# Designing a minibinder for dynein light chain from Ochrophyta

Target sequence: MGEEWQNSEDTAFQPEEVEPLLNDVVAKVLANEVYDESKVATWVDRICDQSMQKLTQMNKPFKYVVTCILMQKNGAGVHTGQSCFWDVANDNCARIAYPLASKKQAYDPRMYCVVTCFGVSM

Starting binder: GKSVQLKIVMSVRFQDKKNGIYSLKFVIEPPNFYLDEDGEDEDEQIKRYVEEIVDEYIEEAILEMLKKDEEQ

Predicted complex (target, then binder):
């Protein structure tokens, strides 16, 4: 059967389309938050659930795996780094980190959060 | 410096071919890092460790996804 959602257009996984989606979710869930051990489980669940909802709404021929890692960050003071938390080398993977290196922080959230989306062809 | 015990909370979501959504959750206690060193070194140690475990757990989730597809 050749009835895909898109004709001859690129149906490949596009990290550049996914990354802004993930960043928006994380920024909204963690806005104005500081590490709180009692809330971490709720935060990671919300990030994964909202990311999956937005990903499936893209109507692409992929099944998704979404991971969210959140960890306490002890005392480093000044975050450096223009670059993302890491480079994305896999075409089927999008990965973002919070706090964003390119955004000034008014306060130190004392945590790292990393969200990864991996696309599996249907 | 002093060692610090960190806890990492990881949540994973994947879907089956009927669009059911499944979840896995892990609490991971990594080995002690020397996290009271220069901030740059701490961040890079943490970054590398996180990258390694994310890749490992994504592979585990894909295997579970395939198992769910076979059960249907």

All structures were computed, and each gain or loss in binding was predicted rather than measured.

## V9E + V12T + E51V

The mutant V9E + V12T + E51V outperformed the starting design in silico and became the best design so far. On the binder's first strand, Glu9 extended valine's packing from target Val40 to Ala41 and Val44, while Thr12 added a hydrogen bond to target Thr67. Threonine keeps valine's strand-friendly branching but offers a hydroxyl, which probably suited this polar partner. In the helix, Val51 retained the contact with target Trp86.

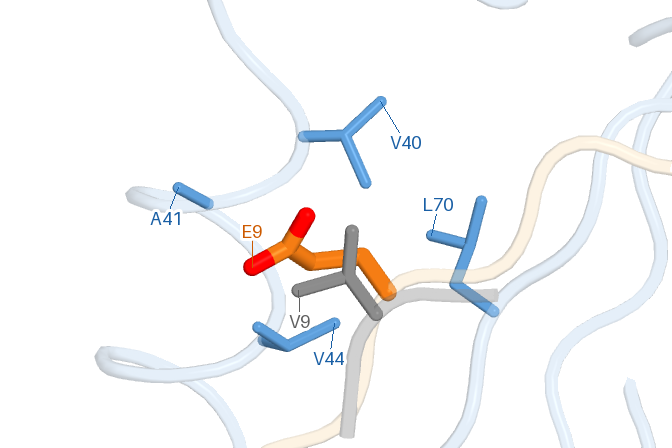
V9E near target Val40, Ala41, Val44 and Leu70, with the old side chain gray, the new one orange and target residues blue. Each close-up shows one of several predicted models, with close polar atoms joined by dashes; a bond that most other predictions lack is treated as absent in the text.

## R13I + V54T + I62L

R13I + V54T + I62L was predicted to be severely damaging, and no reliable complex emerged. The binder's Arg13 had formed salt bridges with target Asp45 and Asp49, which isoleucine cannot do. Its helix residues Val54 and Ile62 had packed against target Ile69, Thr116 and Phe118, so lost charge pairing and altered packing may both have contributed.

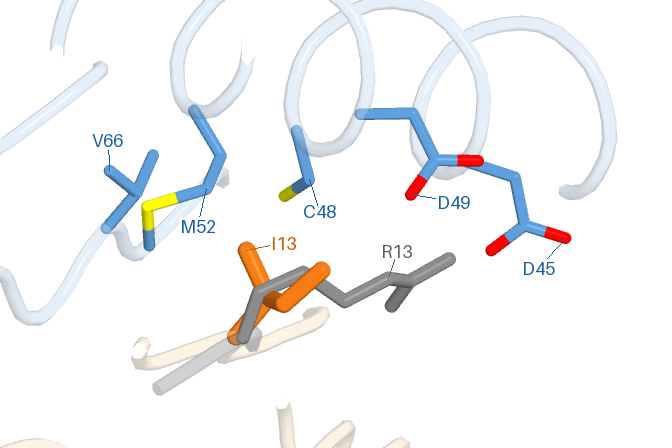
R13I beside target Asp45, Cys48 and Asp49.

## S11K + K47E

With S11K + K47E, the binder was expected to be much weaker and could not be placed with confidence. Its Ser11 had hydrogen-bonded to target Asp45, and its Lys47 had rested on target Cys84 and Trp86. Those contacts did not reveal what caused the decline.

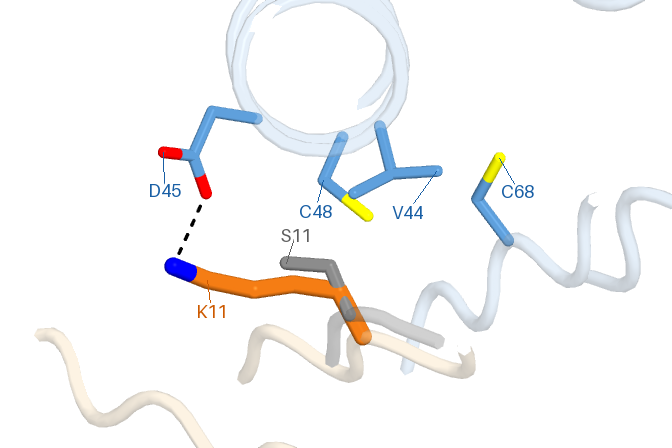
S11K among target Val44, Asp45, Cys48 and Cys68.

## K7S + M10Q + K47E

K7S + M10Q + K47E was predicted to be advantageous and was carried forward. The binder's Ser7 gave up a salt bridge to target Glu37 but kept its backbone bond to Gln72. Gln10, about as long as methionine but polar, hydrogen-bonded to target Thr67 while still touching Ile69. Binder Glu47 lay against target Gly81 and bonded to the Gln82 backbone. Evidently K47E was not prohibitive in every setting.

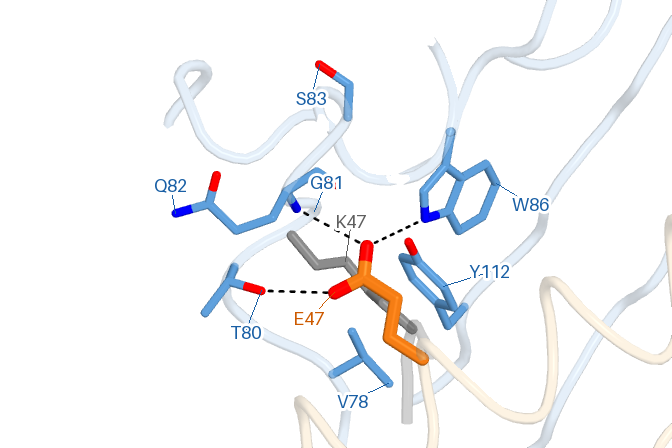
K47E near target Gly81, Gln82 and Trp86.

## Q15N + K25I + D69S

The mutant Q15N + K25I + D69S underperformed badly in silico. The binder's Asn15 preserved the bonds to the backbone of target Tyr64. However, Ile25 lost the salt bridge to target Asp45, and Ser69 replaced the one to target Lys63 with a hydrogen bond. Several contacts with target Thr67 also vanished, suggesting a disturbance along the strand.

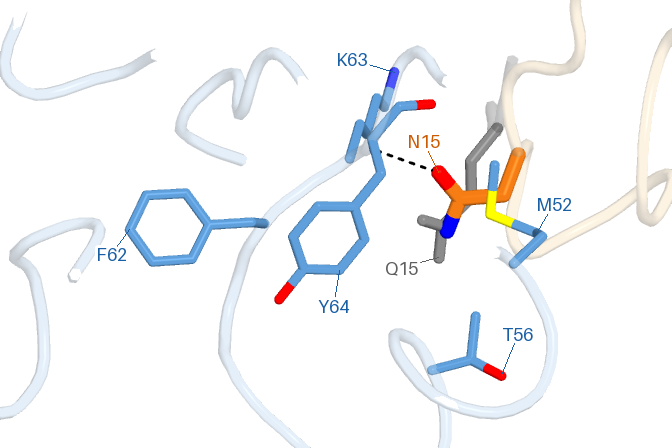
Q15N beside target Met52, Lys63 and Tyr64.

## S11W + K17V + E47L

A far weaker binder was expected from S11W + K17V + E47L. Its Trp11 still touched target Val44 but lacked serine's hydrogen bond to Asp45, and the backbone bond from binder Ser7 to target Gln72 disappeared. The bulky ring may have strained the strand pairing. New packing of binder Val17 on target Lys63, and of Leu47 on target Met71, Trp86 and Tyr112, did not compensate.

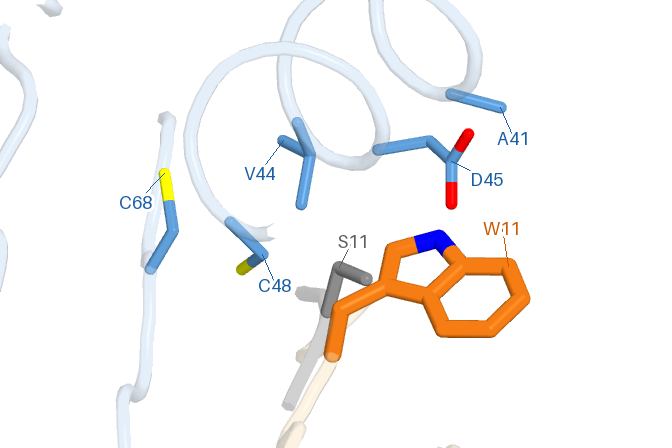
S11W among target Val44, Asp45 and Cys68.

## S11R + R13F + M65W

S11R + R13F + M65W was predicted to be highly damaging, leaving the binding mode uncertain. The binder's Phe13 could not replace arginine's salt bridges to target Asp45 and Asp49. Arg11 and Trp65 also added bulk, the latter where methionine had fitted against target Lys63 and Val120.

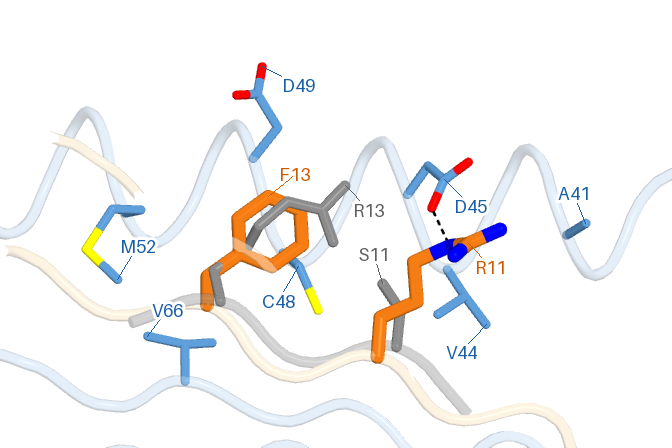
S11R and R13F near target Val44, Asp45, Cys48 and Asp49.

## R13I + K25P + Y57G

In silico, R13I + K25P + Y57G fell far short of the best design so far and yielded no dependable structure of the complex. The binder lost Arg13 and Lys25, its positive partners for target Asp45, along with the Tyr57 ring that had touched target Ile69. Glycine may also have destabilized the helix.

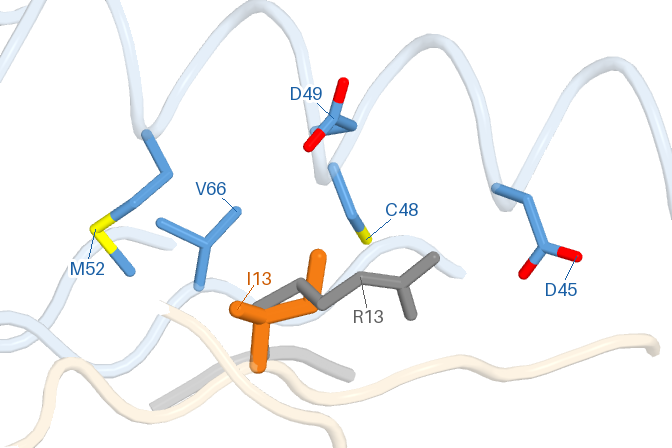
R13I facing target Asp45, Cys48 and Asp49.

## E9T + Q15Y

E9T + Q15Y was expected to give a stronger binder and became the best design so far. Its Thr9 kept the packing on target Val40 and Val44 and the backbone bond to Leu70. Tyr15 spread over target Met52, Thr56 and Tyr64, where glutamine had leaned on Lys63. This packing, or threonine's preference for strands, may have outweighed losing the salt bridge from binder Lys25 to target Asp45 and some bonds to Thr67.

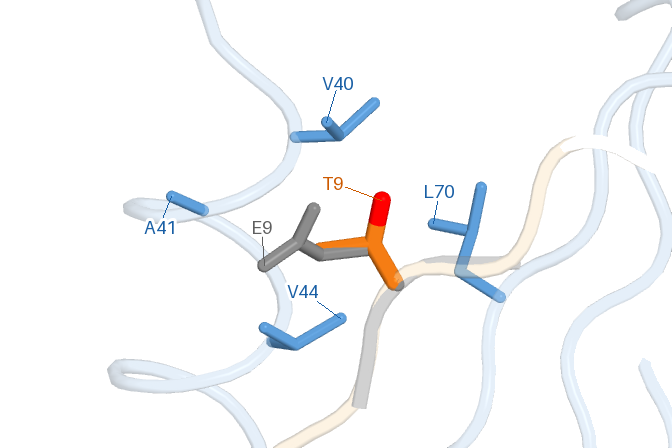
E9T beside target Val40, Val44 and Leu70.

## V54L + I62M

The helix mutant V54L + I62M underperformed in silico. The binder's Leu54 still touched target Ile69, Arg95 and Val114, and Met62 still met target Phe118. Between them, binder Ile58 lost contact with target Thr67, so the longer side chains may have seated the helix less snugly.

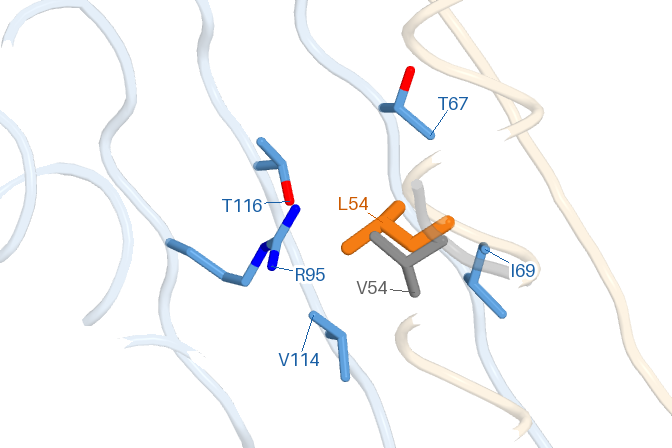
V54L among target Ile69, Arg95 and Val114.

## S11K + R13I + I62L

S11K + R13I + I62L was predicted to do heavy damage, with no trustworthy placement of the binder. Its Lys11 supplied a positive charge where serine had met target Asp45, but Ile13 removed the bridges to Asp45 and Asp49. Leu62 changed the shape presented to target Phe118. Every mutant lacking Arg13 had fared this way, though each carried other changes.

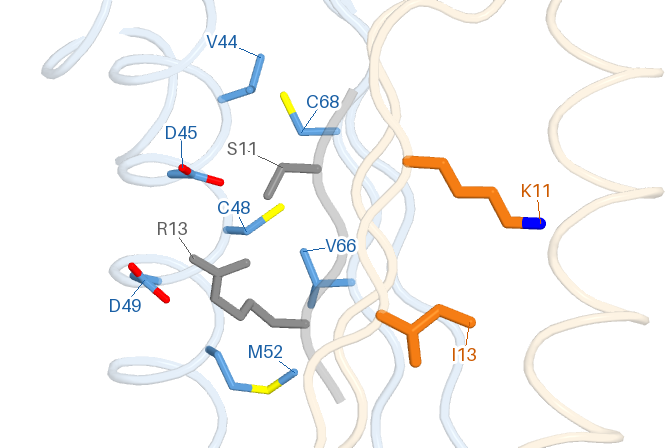
R13I and S11K, overlaid on the earlier design's pose, near target Val44, Asp45, Cys48 and Asp49.

## S11K + Y15T + G20N

S11K + Y15T + G20N outperformed the best design so far in silico and replaced it. The binder's Lys11 laid its hydrocarbon stem against target Val44 and Cys48 and formed a salt bridge with Asp45. The smaller Thr15 retained target Met52 and added a hydrogen bond to the Tyr64 backbone, while Asn20 made no lasting contact. Lysine's poor earlier showings therefore probably depended on the surrounding sequence.

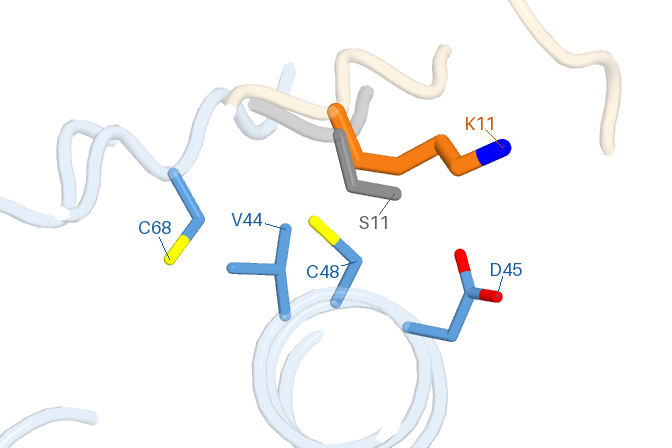
S11K against target Val44, Asp45 and Cys48.

## F14L + K17A + D69P

Predicted binding dropped sharply with F14L + K17A + D69P. The binder's Leu14 still met target Val65, though with a smaller side chain, and position 17 remained peripheral. Pro69 abolished the salt bridge to target Lys63 and may have distorted the end of the helix.

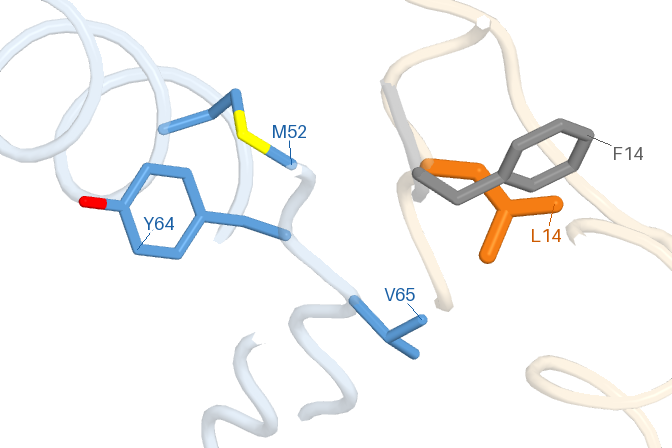
F14L near target Tyr64 and Val65.

## D16F + E42M

The mutant D16F + E42M was expected to bind far more weakly and had no well-defined position on the target. The binder's Asp16 had only grazed target Lys63, and its Glu42 had hardly reached target Ala76 and Val78. Such marginal contacts did not explain so large a loss.

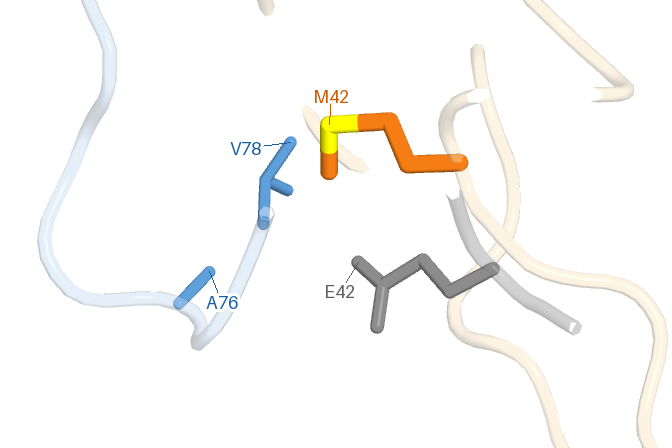
E42M, overlaid on the earlier design's pose, near target Ala76 and Val78.

## K11L + E47K + D55I

K11L + E47K + D55I was predicted to be damaging. The binder's Leu11 kept the packing on target Val44 and Cys48 but could not pair with the charge of Asp45. Ile55 likewise lost the salt bridge to target Arg95, and Lys47 only brushed target Gln82 and Phe85. The missing charge pairs offered a plausible explanation.

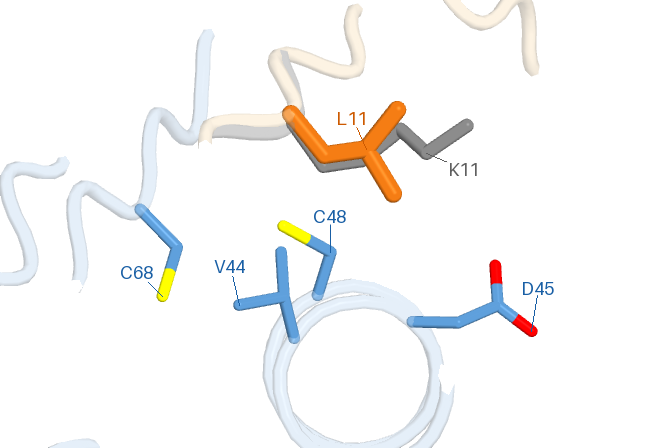
K11L beside target Val44, Asp45 and Cys48.

## Q10N + T15H + Y57H

Q10N + T15H + Y57H underperformed by a wide margin in silico. The binder's Asn10 still touched target Ile69, but His57 no longer did. His15 packed against target Met52, Lys63 and Tyr64 yet lost the backbone-to-backbone bond with Tyr64. Both strand pairing and helix packing may have loosened.

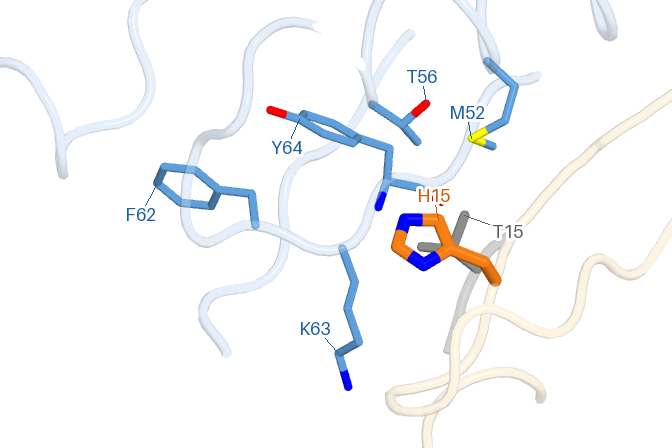
T15H among target Met52, Lys63 and Tyr64.

## E44N + I46A + E47P

A much weaker binder was predicted for E44N + I46A + E47P, which lacked a credible docked structure. Its Glu44 had scarcely touched the target, but Ile46 had packed on target Met71 and Glu47 on Gln82. Alanine has little reach, and proline, lacking a backbone hydrogen to donate, probably disrupted the helix.

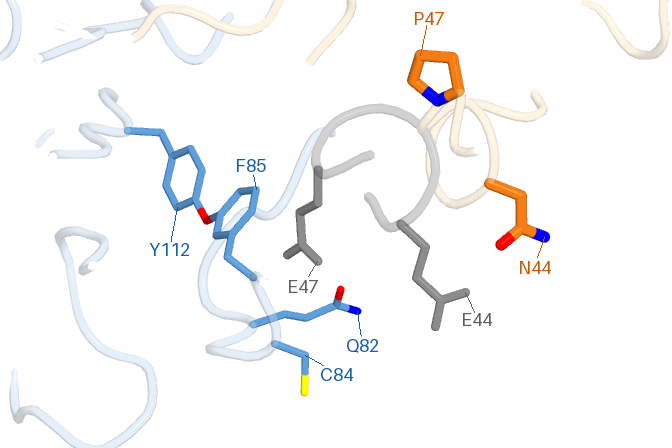
E47P and E44N, overlaid on the earlier design's pose, near target Gln82, Cys84 and Phe85.

## Q5P + V51N

Q5P + V51N was expected to weaken binding. Binder position 5 had no stable target contact before or after. Asn51 exchanged valine's packing on target Arg95 for a hydrogen bond, which may have been worth little given the cost of stripping water from polar groups.

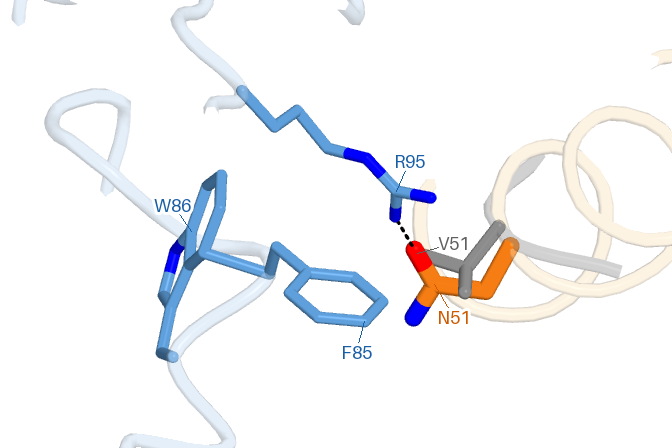
V51N near target Phe85, Trp86 and Arg95.

## K11Y + E47P + D69A

The mutant K11Y + E47P + D69A was predicted to be very damaging, and its complex could not be modelled reliably. The binder's Tyr11 and Ala69 removed the charges that had paired with target Asp45 and Lys63, while Pro47 again placed a likely kink in the helix.

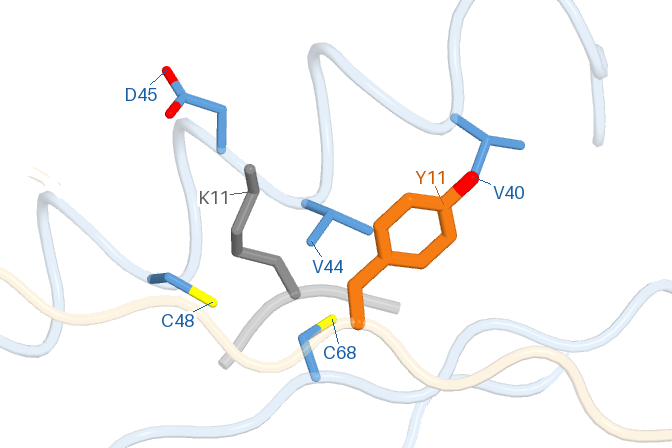
K11Y beside target Val44, Asp45 and Cys48.

## The resulting design

The best design overall came from S11K + Y15T + G20N and far outperformed the start in silico, with a confidently predicted interface. Relative to the start, it carried K7S + V9T + M10Q + S11K + V12T + Q15T + G20N + K47E + E51V.

Final sequence: GKSVQLSITQKTRFTDKKNNIYSLKFVIEPPNFYLDEDGEDEDEQIERYVVEIVDEYIEEAILEMLKKDEEQ

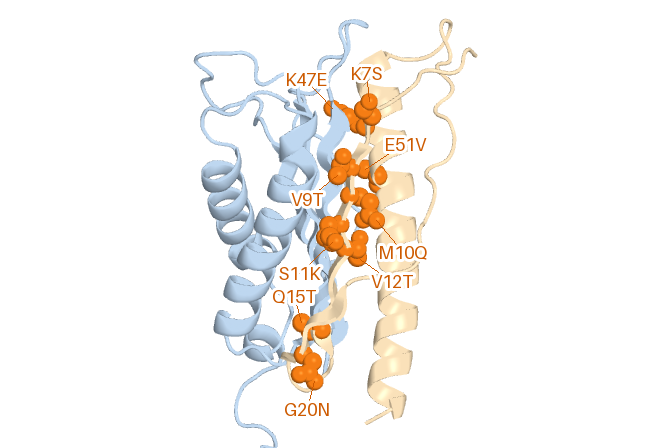
The final complex, with the target pale blue, the binder pale orange and side chains differing from the start as orange spheres.

## What this target wants from a binder

Because changes always came in groups, preferences at single positions remained inferences. The predictions favored a binder strand whose positions 9, 11, 13 and 15 paired with the backbone of target Leu70, Cys68, Val66 and Tyr64. Threonine suited binder positions 9, 12 and 15. Long, positive side chains, Lys11 and Arg13, matched target Asp45 and Asp49 while packing on Cys48, although Lys11 helped only in some company.

On the binder's helix, the predictions favored hydrophobic Ile46, Val50, Val51, Ile53, Val54, Tyr57, Ile58, Ile62 and Met65, covering the target surface around Ile69, Met71, Val114, Thr116, Phe118 and Val120. Acidic Asp55 and Asp69 completed it by pairing with target Arg95 and Lys63.

The predictions argued against replacing binder Arg13, Asp55 or Asp69 with neutral residues, putting aromatic rings at position 11, lengthening positions 54 and 62 together, or introducing proline or glycine into the helix.